The target was 6,7-dimethyl-8-ribityllumazine synthase.

Target sequence: MAEKLGMVVSLFNYEITGEMSKRAIERAKEIGAKIVKIVEVPGSFEIPFAAKELLEIKEIEGVVTIGTIIKGGTDHDNVVAHSVARKLLDLSCEYNKPVSLGISGPNITWQQSEKRIEEYAIRAVDSVVKMLRKR

Starting binder: GKFDYMYKQMKKAAKEFKEEFGEEVYEKLKEIAKNSKDFDEAYEKLKELAKENGMSKEERSTMIDIGQFIYFMKKNPDEFSPEELKEFF

This is the structural model for those sequences.
Amino acid sequence: MAEKLGMVVSLFNYEITGEMSKRAIERAKEIGAKIVKIVEVPGSFEIPFAAKELLEIKEIEGVVTIGTIIKGGTDHDNVVAHSVARKLLDLSCEYNKPVSLGISGPNITWQQSEKRIEEYAIRAVDSVVKMLRKR
Amino acid sequence: GKFDYMYKQMKKAAKEFKEEFGEEVYEKLKEIAKNSKDFDEAYEKLKELAKENGMSKEERSTMIDIGQFIYFMKKNPDEFSPEELKEFF
């Protein structure tokens, strides 16, 4: 069964999120799903807008989101992380389609984010596919 | 607009980058981001620019983010005001 997924990728911290997106694409193929549309956004704050666009596409059964929120020394990182996560949950329920939170952070170092690339990418894909297969 | 938060962050990062590495390096960063055929090409050139200037991993990452944002603006000019575009172009 080839589940058709959308993916939103934040380009901020590209050396990390670029690798996360590559691994997510690989993981989807490994477990018999396919990422059929990718939307790139400049930062994590813009992820929910793009996720909504993908959720509106009938063919797309679920959405994987990819990003990282690395500690910047202000409380804006926490606001972004919480706001994005809340909106993605609302969108998932509104469209009745799974949406994963493959967004590492907040309050992590660049090195911590780099070490978690594979974990977050795999988990983001697996959680969407698991939800689709349990329905 | 919908990119105001990121625009503000990148404008600040670009100013700090220019203060740290100078006008010549900043102009090279902009040239690479504006003129590369895709961001994979820009990314390779930006890595070389960082190496040439002895940038730390964090400094390189910041420069690449600035370049990616300039590239994004180039590909999506209708998402930005003329004033915003002038800042980088």
């Amino acid at each position: 069964m080839a589940e058709k997924l959308g993916m939103v990728v934040s380009l901020f911290n590209y050396e990390i999120t670029g690798e996360m997106s590559k691994r997510a694409i690989e993981r989807a193929k490994e477990i018999g799903a396919k990422i059929v549309k990718i939307v790139e956004v400049p930062g994590s704050f813009e992820i929910p807008f793009a996720a909504k666009e993908l959720l509106e596409i009938k063919e797309i059964e679920g959405v994987v989101t990819i990003g990282t929120i690395i500690k910047g020394g202000t409380d804006h990182d926490n606001v972004v992380a919480h706001s994005v996560a809340r909106k993605l949950l609302d969108l998932s329920c509104e469209y009745n389609k799974p949406v994963s939170l493959g967004i590492s952070g907040p309050n992590i170092t660049w090195q911590q984010s780099e070490k978690r690339i594979e974990e977050y990418a795999i988990r983001a894909v697996d959680s969407v596919v698991k939800m689709l297969r349990k329905r | 607009g919908k990119f105001d938060y990121m625009y503000k962050q990148m404008k600040k990062a670009a100013k700090e980058f220019k203060e740290e590495f100078g006008e010549e390096v900043y102009e090279k960063l902009k040239e690479i981001a504006k003129n590369s055929k895709d961001f994979d090409e820009a990314y390779e050139k930006l890595k070389e620019l960082a190496k040439e200037n002895g940038m730390s991993k964090e400094e390189r990452s910041t420069m690449i983010d600035i370049g990616q944002f300039i590239y994004f603006m180039k590909k999506n000019p209708d998402e930005f005001s003329p004033e915003e575009l002038k800042e980088f172009f």

Every structure and binding outcome here came from computational prediction, and none was measured.

## Variant 1: F3L, K57L, D65Y

In the starting binder, the first parent, F3 lay against target P42 and E46, while K57 touched target W110 and formed a salt bridge with E114. Binder D65 touched target F12 and hydrogen-bonded to the backbone of N13 and Y14. For predicted binding, replacing all three was highly detrimental. The variant could not be placed reliably on the target, and no single edit could be blamed.

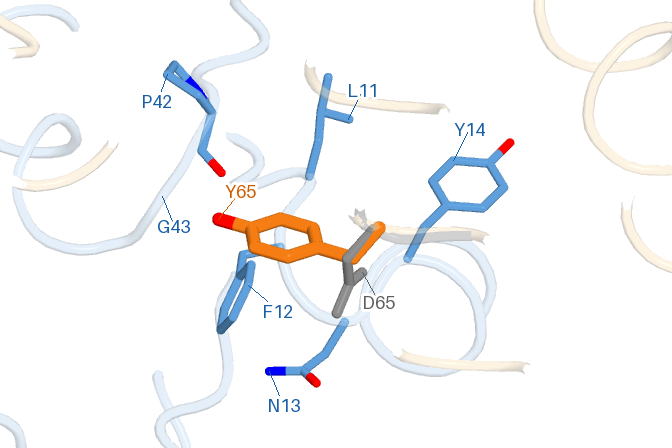
D65Y, overlaid on the parent's pose near target F12, N13 and Y14, with the old side chain gray, the new one orange and target residues blue. Here and below, any dashes link polar atoms that lie close in one sampled model; the text counts only contacts that most of the models share.

## Variant 2: Q68I

Binder Q68, in helix 4, rested against target L11. With Q68I, predicted recognition of the target was greatly improved, and this variant became the parent. Isoleucine touched both target L11 and Y14, probably suiting that hydrophobic patch better than a polar amide did. Binder F39 also traded target Y14 for L11 and E40.

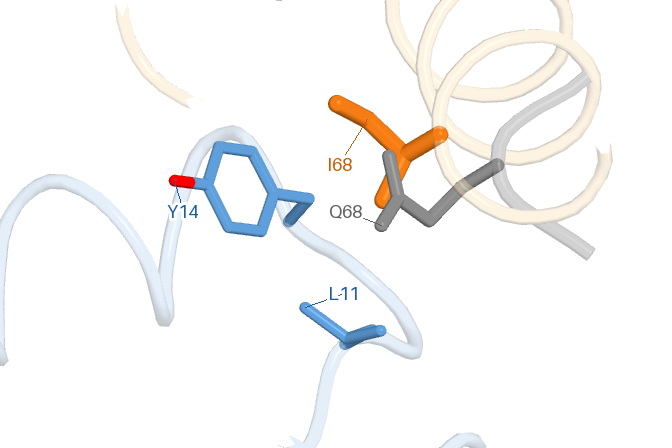
Q68I beside target L11 and Y14.

## Variant 3: Y43R, I68T

Binder Y43, in helix 3, touched target Y14 and E15 and hydrogen-bonded to E19, while I68 spanned target L11 and Y14. The pair greatly weakened predicted binding and was dropped. R43 kept only target Y14, and T68 only L11. Lost hydrophobic coverage may have mattered, though the edits were not separated.

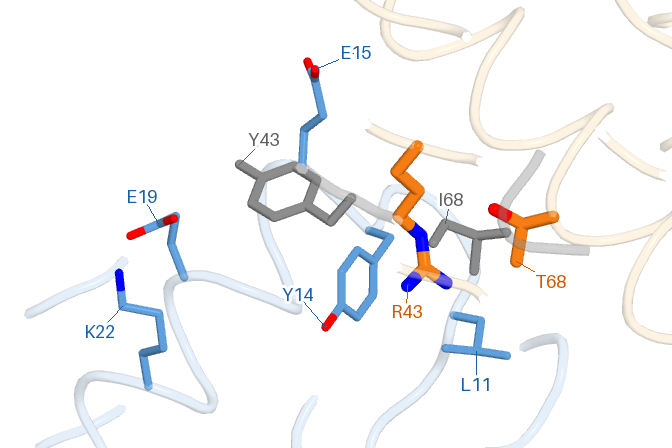
Y43R and I68T near target L11, Y14, E15 and E19.

## Variant 4: Y43I

Here binder Y43, with its contacts to target Y14, E15 and E19, was changed alone. As far as modelled binding went, Y43I was detrimental, and the parent stayed. Isoleucine still touched target Y14 and E15 but could not hydrogen-bond to E19, and binder D65 lost its bond to the Y14 backbone. A new salt bridge from binder K47 to target E15 apparently did not compensate.

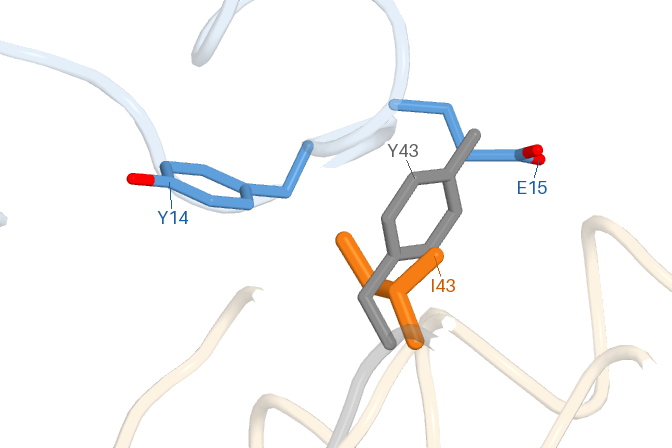
Y43I beside target Y14 and E15, with the parent overlaid on the new pose.

## Variant 5: D65Y, F69W, F72Y

Along helix 4, binder D65 bonded to the backbone of target N13 and Y14, F69 touched target P42, and F72 touched L11 and P42. Predicted recognition was much poorer than in the parent, which was kept. The pose shifted: W69 reached target E46 and Y72 reached V41, but Y65 only grazed F12 and lost the backbone bonds. The added bulk may have displaced the helix.

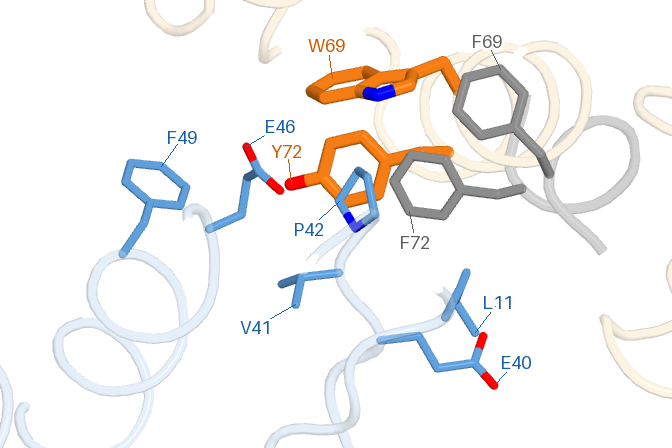
F69W and F72Y near target L11, V41, P42 and E46.

## Variant 6: F3V, F39Y, I68A

Binder F3 lay against target P42 and E46, F39 against L11 and E40, and I68 against L11 and Y14. These edits sharply weakened computed binding and were discarded. Y39 gained target Y14 and a backbone hydrogen bond to E40, but V3 made no lasting contact and A68 lost Y14. The two smaller side chains probably left hydrophobic surface uncovered.

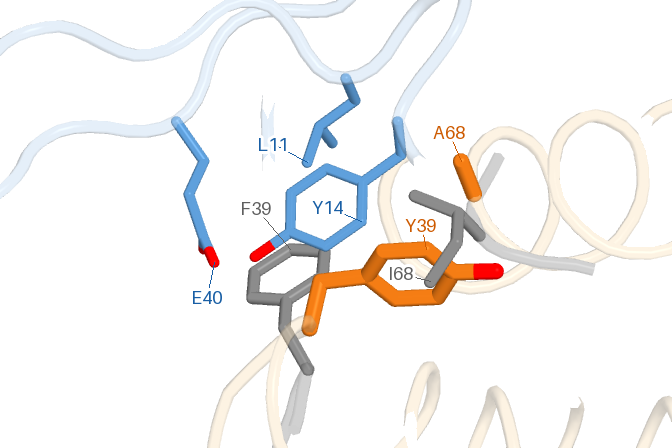
F39Y and I68A near target L11, Y14 and E40.

## Variant 7: F3Y, Q9M

Binder F3, in the opening loop, touched target P42 and E46, while Q9 in helix 1 only brushed target G73. The pair was predicted to be beneficial and was carried forward. Y3 retained the old ring's contacts, and M9 settled against target F12. That new hydrophobic contact was a plausible reason, though neither edit was tested alone.

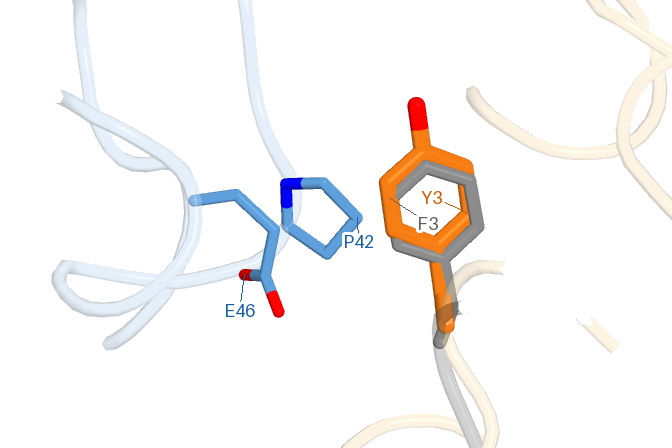
F3Y beside target P42 and E46.

## Variant 8: D40E, Y43E, D65R

Binder D40 formed a salt bridge with target K22, Y43 touched target Y14 and E15, and D65 bonded to the backbone of N13 and Y14. Modelled recognition fell far below the parent's, so the edits were dropped. No dependable pose emerged. Glutamate at binder position 43 might have repelled target E15 and E19, and arginine could hardly have replaced aspartate as a hydrogen-bond acceptor.

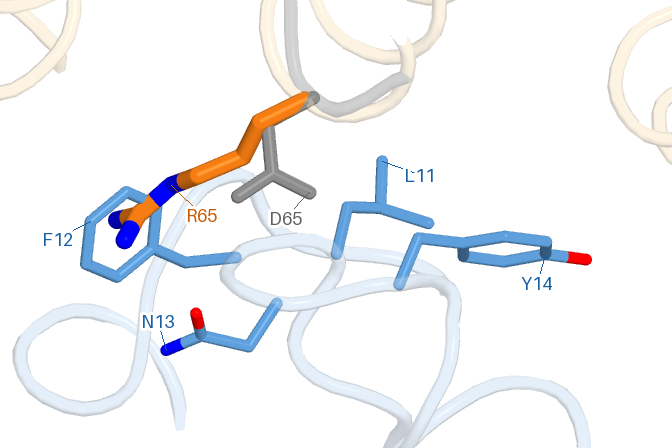
D65R, overlaid on the parent's pose near target F12, N13 and Y14.

## Variant 9: D65G, I68F, F72Y

Binder D65 held the backbone of target N13 and Y14, I68 covered L11 and Y14, and F72 covered L11 and P42. Together the edits greatly weakened predicted binding, and the parent stayed. The binder's placement was too uncertain for contacts to explain this, although glycine had no side chain to make aspartate's bonds.

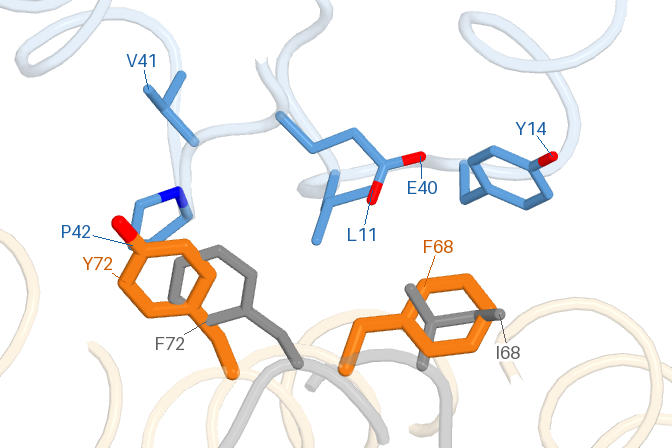
I68F and F72Y near target L11, Y14 and P42.

## Variant 10: M6S, K57Q, D65N

Binder M6 touched target F12 and P42, K57 touched target W110, and D65 bonded to the backbone of N13 and Y14. For computed binding the combination was beneficial, and it became the parent. S6 kept target P42 and hydrogen-bonded to E46, while Q57 stayed on W110. N65 touched target F12 and bonded to both the backbone and side chain of N13, as an amide able to donate and accept could. The new polar contacts at either site may have helped.

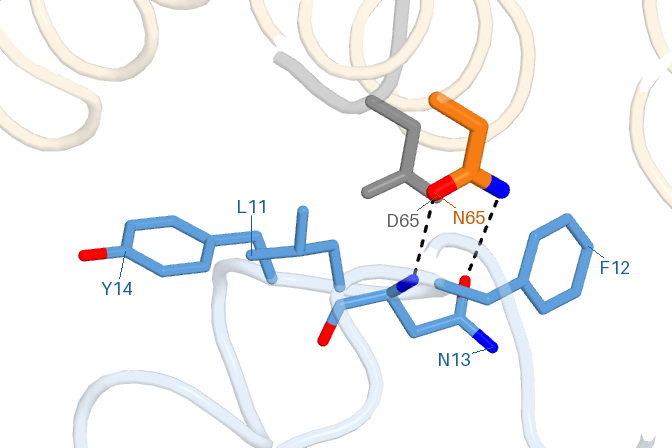
D65N beside target F12, N13 and Y14.

## Variant 11: S6H, M10Y, N65Q

Binder S6 hydrogen-bonded to target E46, M10 touched target F12, and N65 bonded to N13. Predicted recognition was far poorer than in the parent, and the variant was set aside. Q65 bonded to the backbone of target L11, N13 and Y14, but H6 lost the E46 bonds and Y10 only skimmed F12. The larger side chains may have fitted poorly around helix 1.

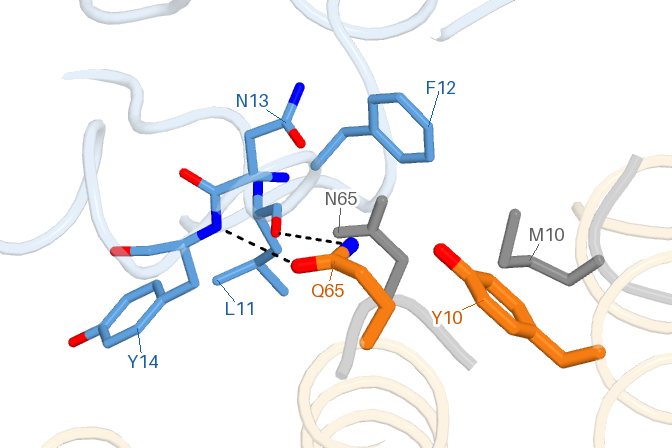
M10Y and N65Q near target L11, F12, N13 and Y14.

## Variant 12: F72D

Binder F72 lay across target L11 and P42. F72D weakened modelled binding and was not kept. Aspartate touched only target L11, so it probably cost coverage of P42 while placing a charge against a hydrophobic surface.

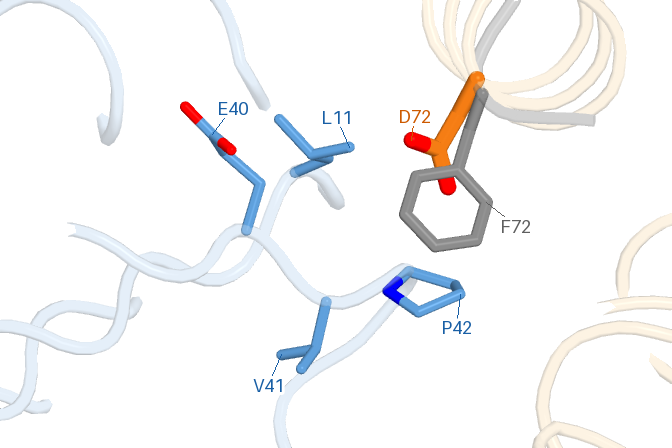
F72D near target L11 and P42.

## Variant 13: F72S

The same binder ring, over target L11 and P42, was next replaced by serine. This edit was predicted to be detrimental, leaving the parent in place. S72 hardly reached target L11, and binder I68 lost that contact. Since serine was uncharged, the missing ring was the likelier explanation for both results at this position.

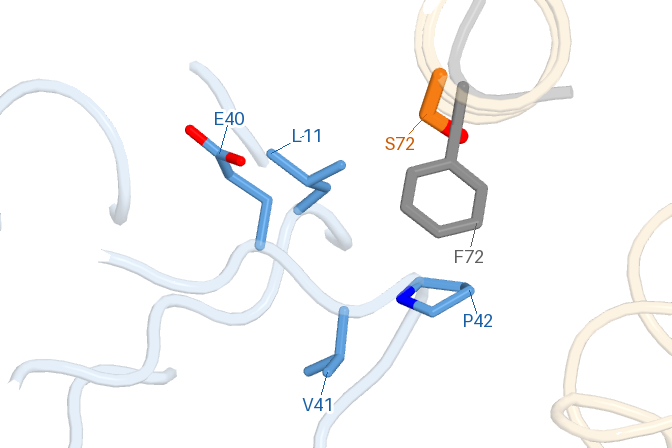
F72S near target L11 and P42.

## Variant 14: S6P, D40A, R60K

Binder S6 bonded to target E46, D40 bonded to target Y14 and paired with K22, and R60 paired with E15. Computed recognition was poorer than in the parent, which was retained. K60 preserved the salt bridge, but P6 and A40 lost their predecessors' polar bonds, a likely cost. Proline, with neither a hydroxyl nor a backbone NH, had nothing to donate.

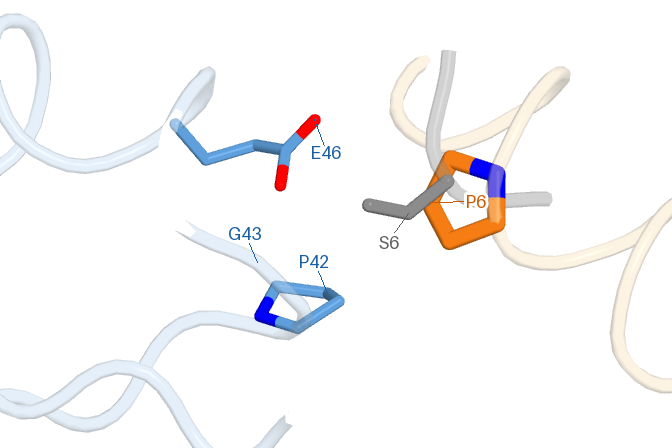
S6P beside target P42, G43 and E46.

## Variant 15: I64V

Binder I64, in helix 4, made only marginal contact with target E15. I64V left predicted binding about as it was and was not adopted. Valine made no persistent contact, suggesting that the lost methyl group had contributed little.

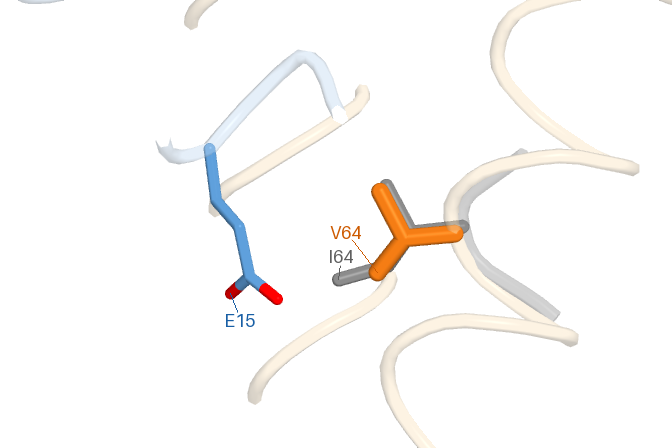
I64V near target E15.

## Variant 16: Y43K, Q57K, E79S

Binder Y43 touched target Y14 and hydrogen-bonded to E15, Q57 touched target W110, and E79 sat in a loop without stable target contact. For modelled binding these edits were beneficial, giving a new parent. K43 still touched target Y14 and E15 and formed a salt bridge with E19, despite the like charge of nearby K22. K57 kept target W110 and paired with E114, while S79 remained uninvolved. The salt bridges probably helped, but their shares were unresolved.

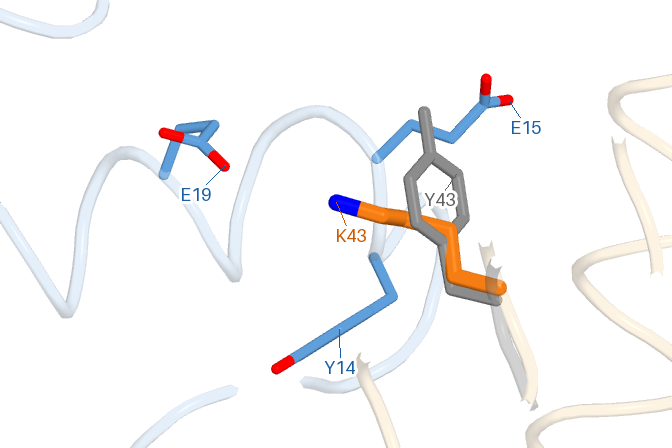
Y43K beside target Y14, E15 and E19.

## Variant 17: K43Y, K57I, F72Y

Binder K43 and K57 paired with target E19 and E114 respectively, and F72 touched target L11, E40 and P42. Predicted recognition was poorer than in the parent, so the edits were dropped. Y72 added a hydrogen bond to the backbone of target E40, but Y43 and I57 kept only nonpolar contacts. This again suggested that the lysines' salt bridges were useful.

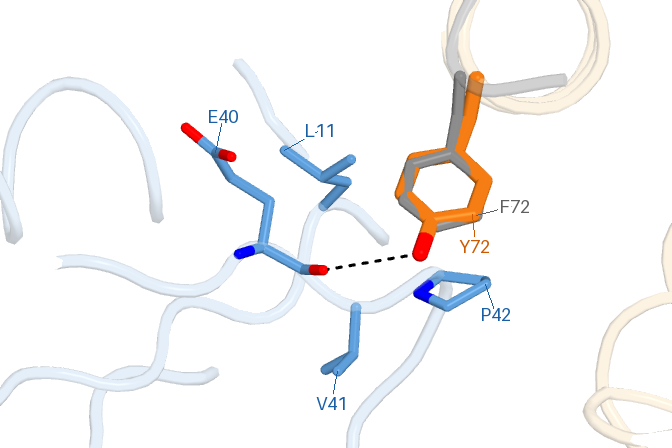
F72Y beside target L11, E40 and P42.

## Variant 18: N65M

Binder N65 touched target F12 and hydrogen-bonded to N13. N65M greatly weakened computed binding, and the parent stayed. Methionine kept the F12 contact but none of the hydrogen bonds. This single edit implied that the target loop needed a polar partner here.

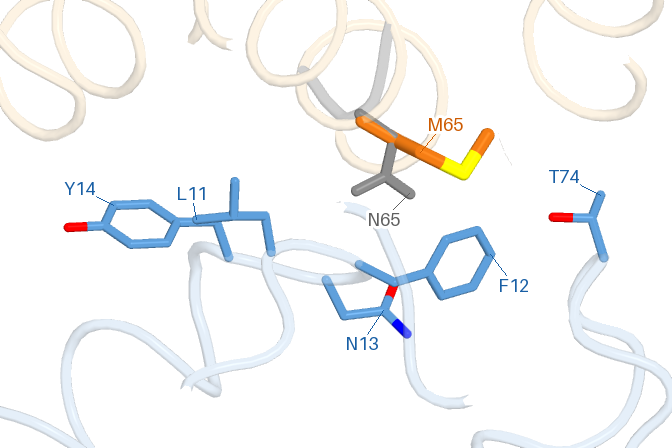
N65M beside target F12, N13 and Y14.

## Variant 19: Y3K

Binder Y3 lay against target P42 and E46. For predicted binding, Y3K was highly detrimental and was discarded. Despite its opposite charge, lysine only grazed target E46 and lost P42, and binder S6 lost its backbone bond to E46. An aromatic ring probably suited the flat proline surface better than a flexible, charged chain.

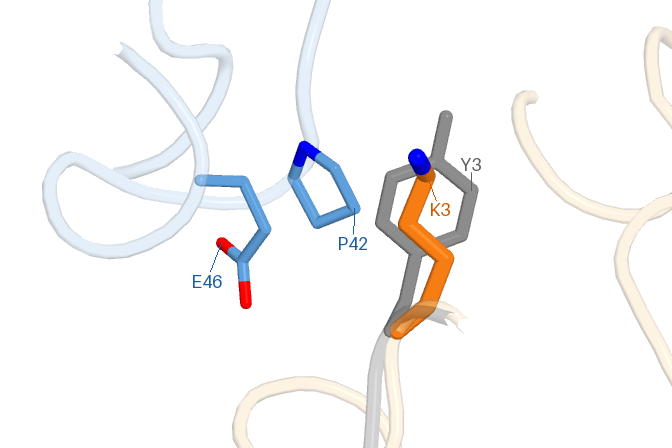
Y3K near target P42 and E46.

## What the predictions favored

The best design was variant 16, predicted to bind far better than the start and with a confidently modelled interface. It carried F3Y, M6S, Q9M, Y43K, D65N, Q68I and E79S, with position 57 returned to lysine.

Final binder: GKYDYSYKMMKKAAKEFKEEFGEEVYEKLKEIAKNSKDFDEAKEKLKELAKENGMSKEERSTMINIGIFIYFMKKNPDSFSPEELKEFF

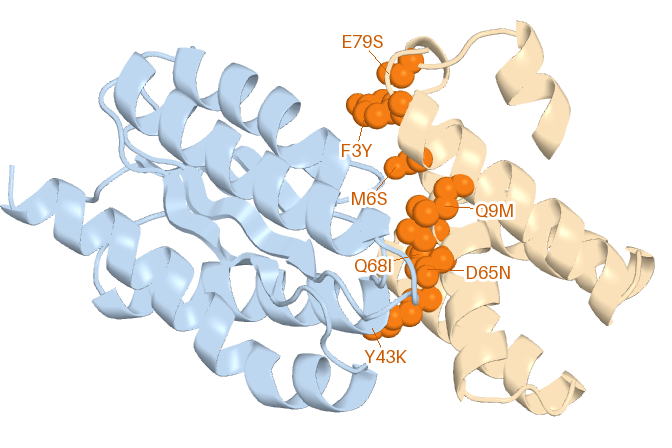
The final complex, with the target pale blue, the binder pale orange and side chains that differ from the start as orange spheres.

The predictions favored hydrophobic cover for target L11, Y14 and P42. Single edits supported isoleucine at binder position 68, phenylalanine at 72 and an aromatic ring at 3. Binder F39 and F69 completed that cover, and M9 and M10 met target F12.

They also favored a short hydrogen-bonding side chain, asparagine or aspartate, at binder position 65 beside target N13. Support from combined edits extended to serine at 6 for target E46, and lysines at 43 and 57 for E19 and E114. Binder D40 and R60 supplied further salt bridges to target K22 and E15, while position 64 tolerated valine.

The predictions argued against small or polar replacements at binder positions 68 and 72, lysine at 3, isoleucine at 43, and long or nonpolar side chains at 65.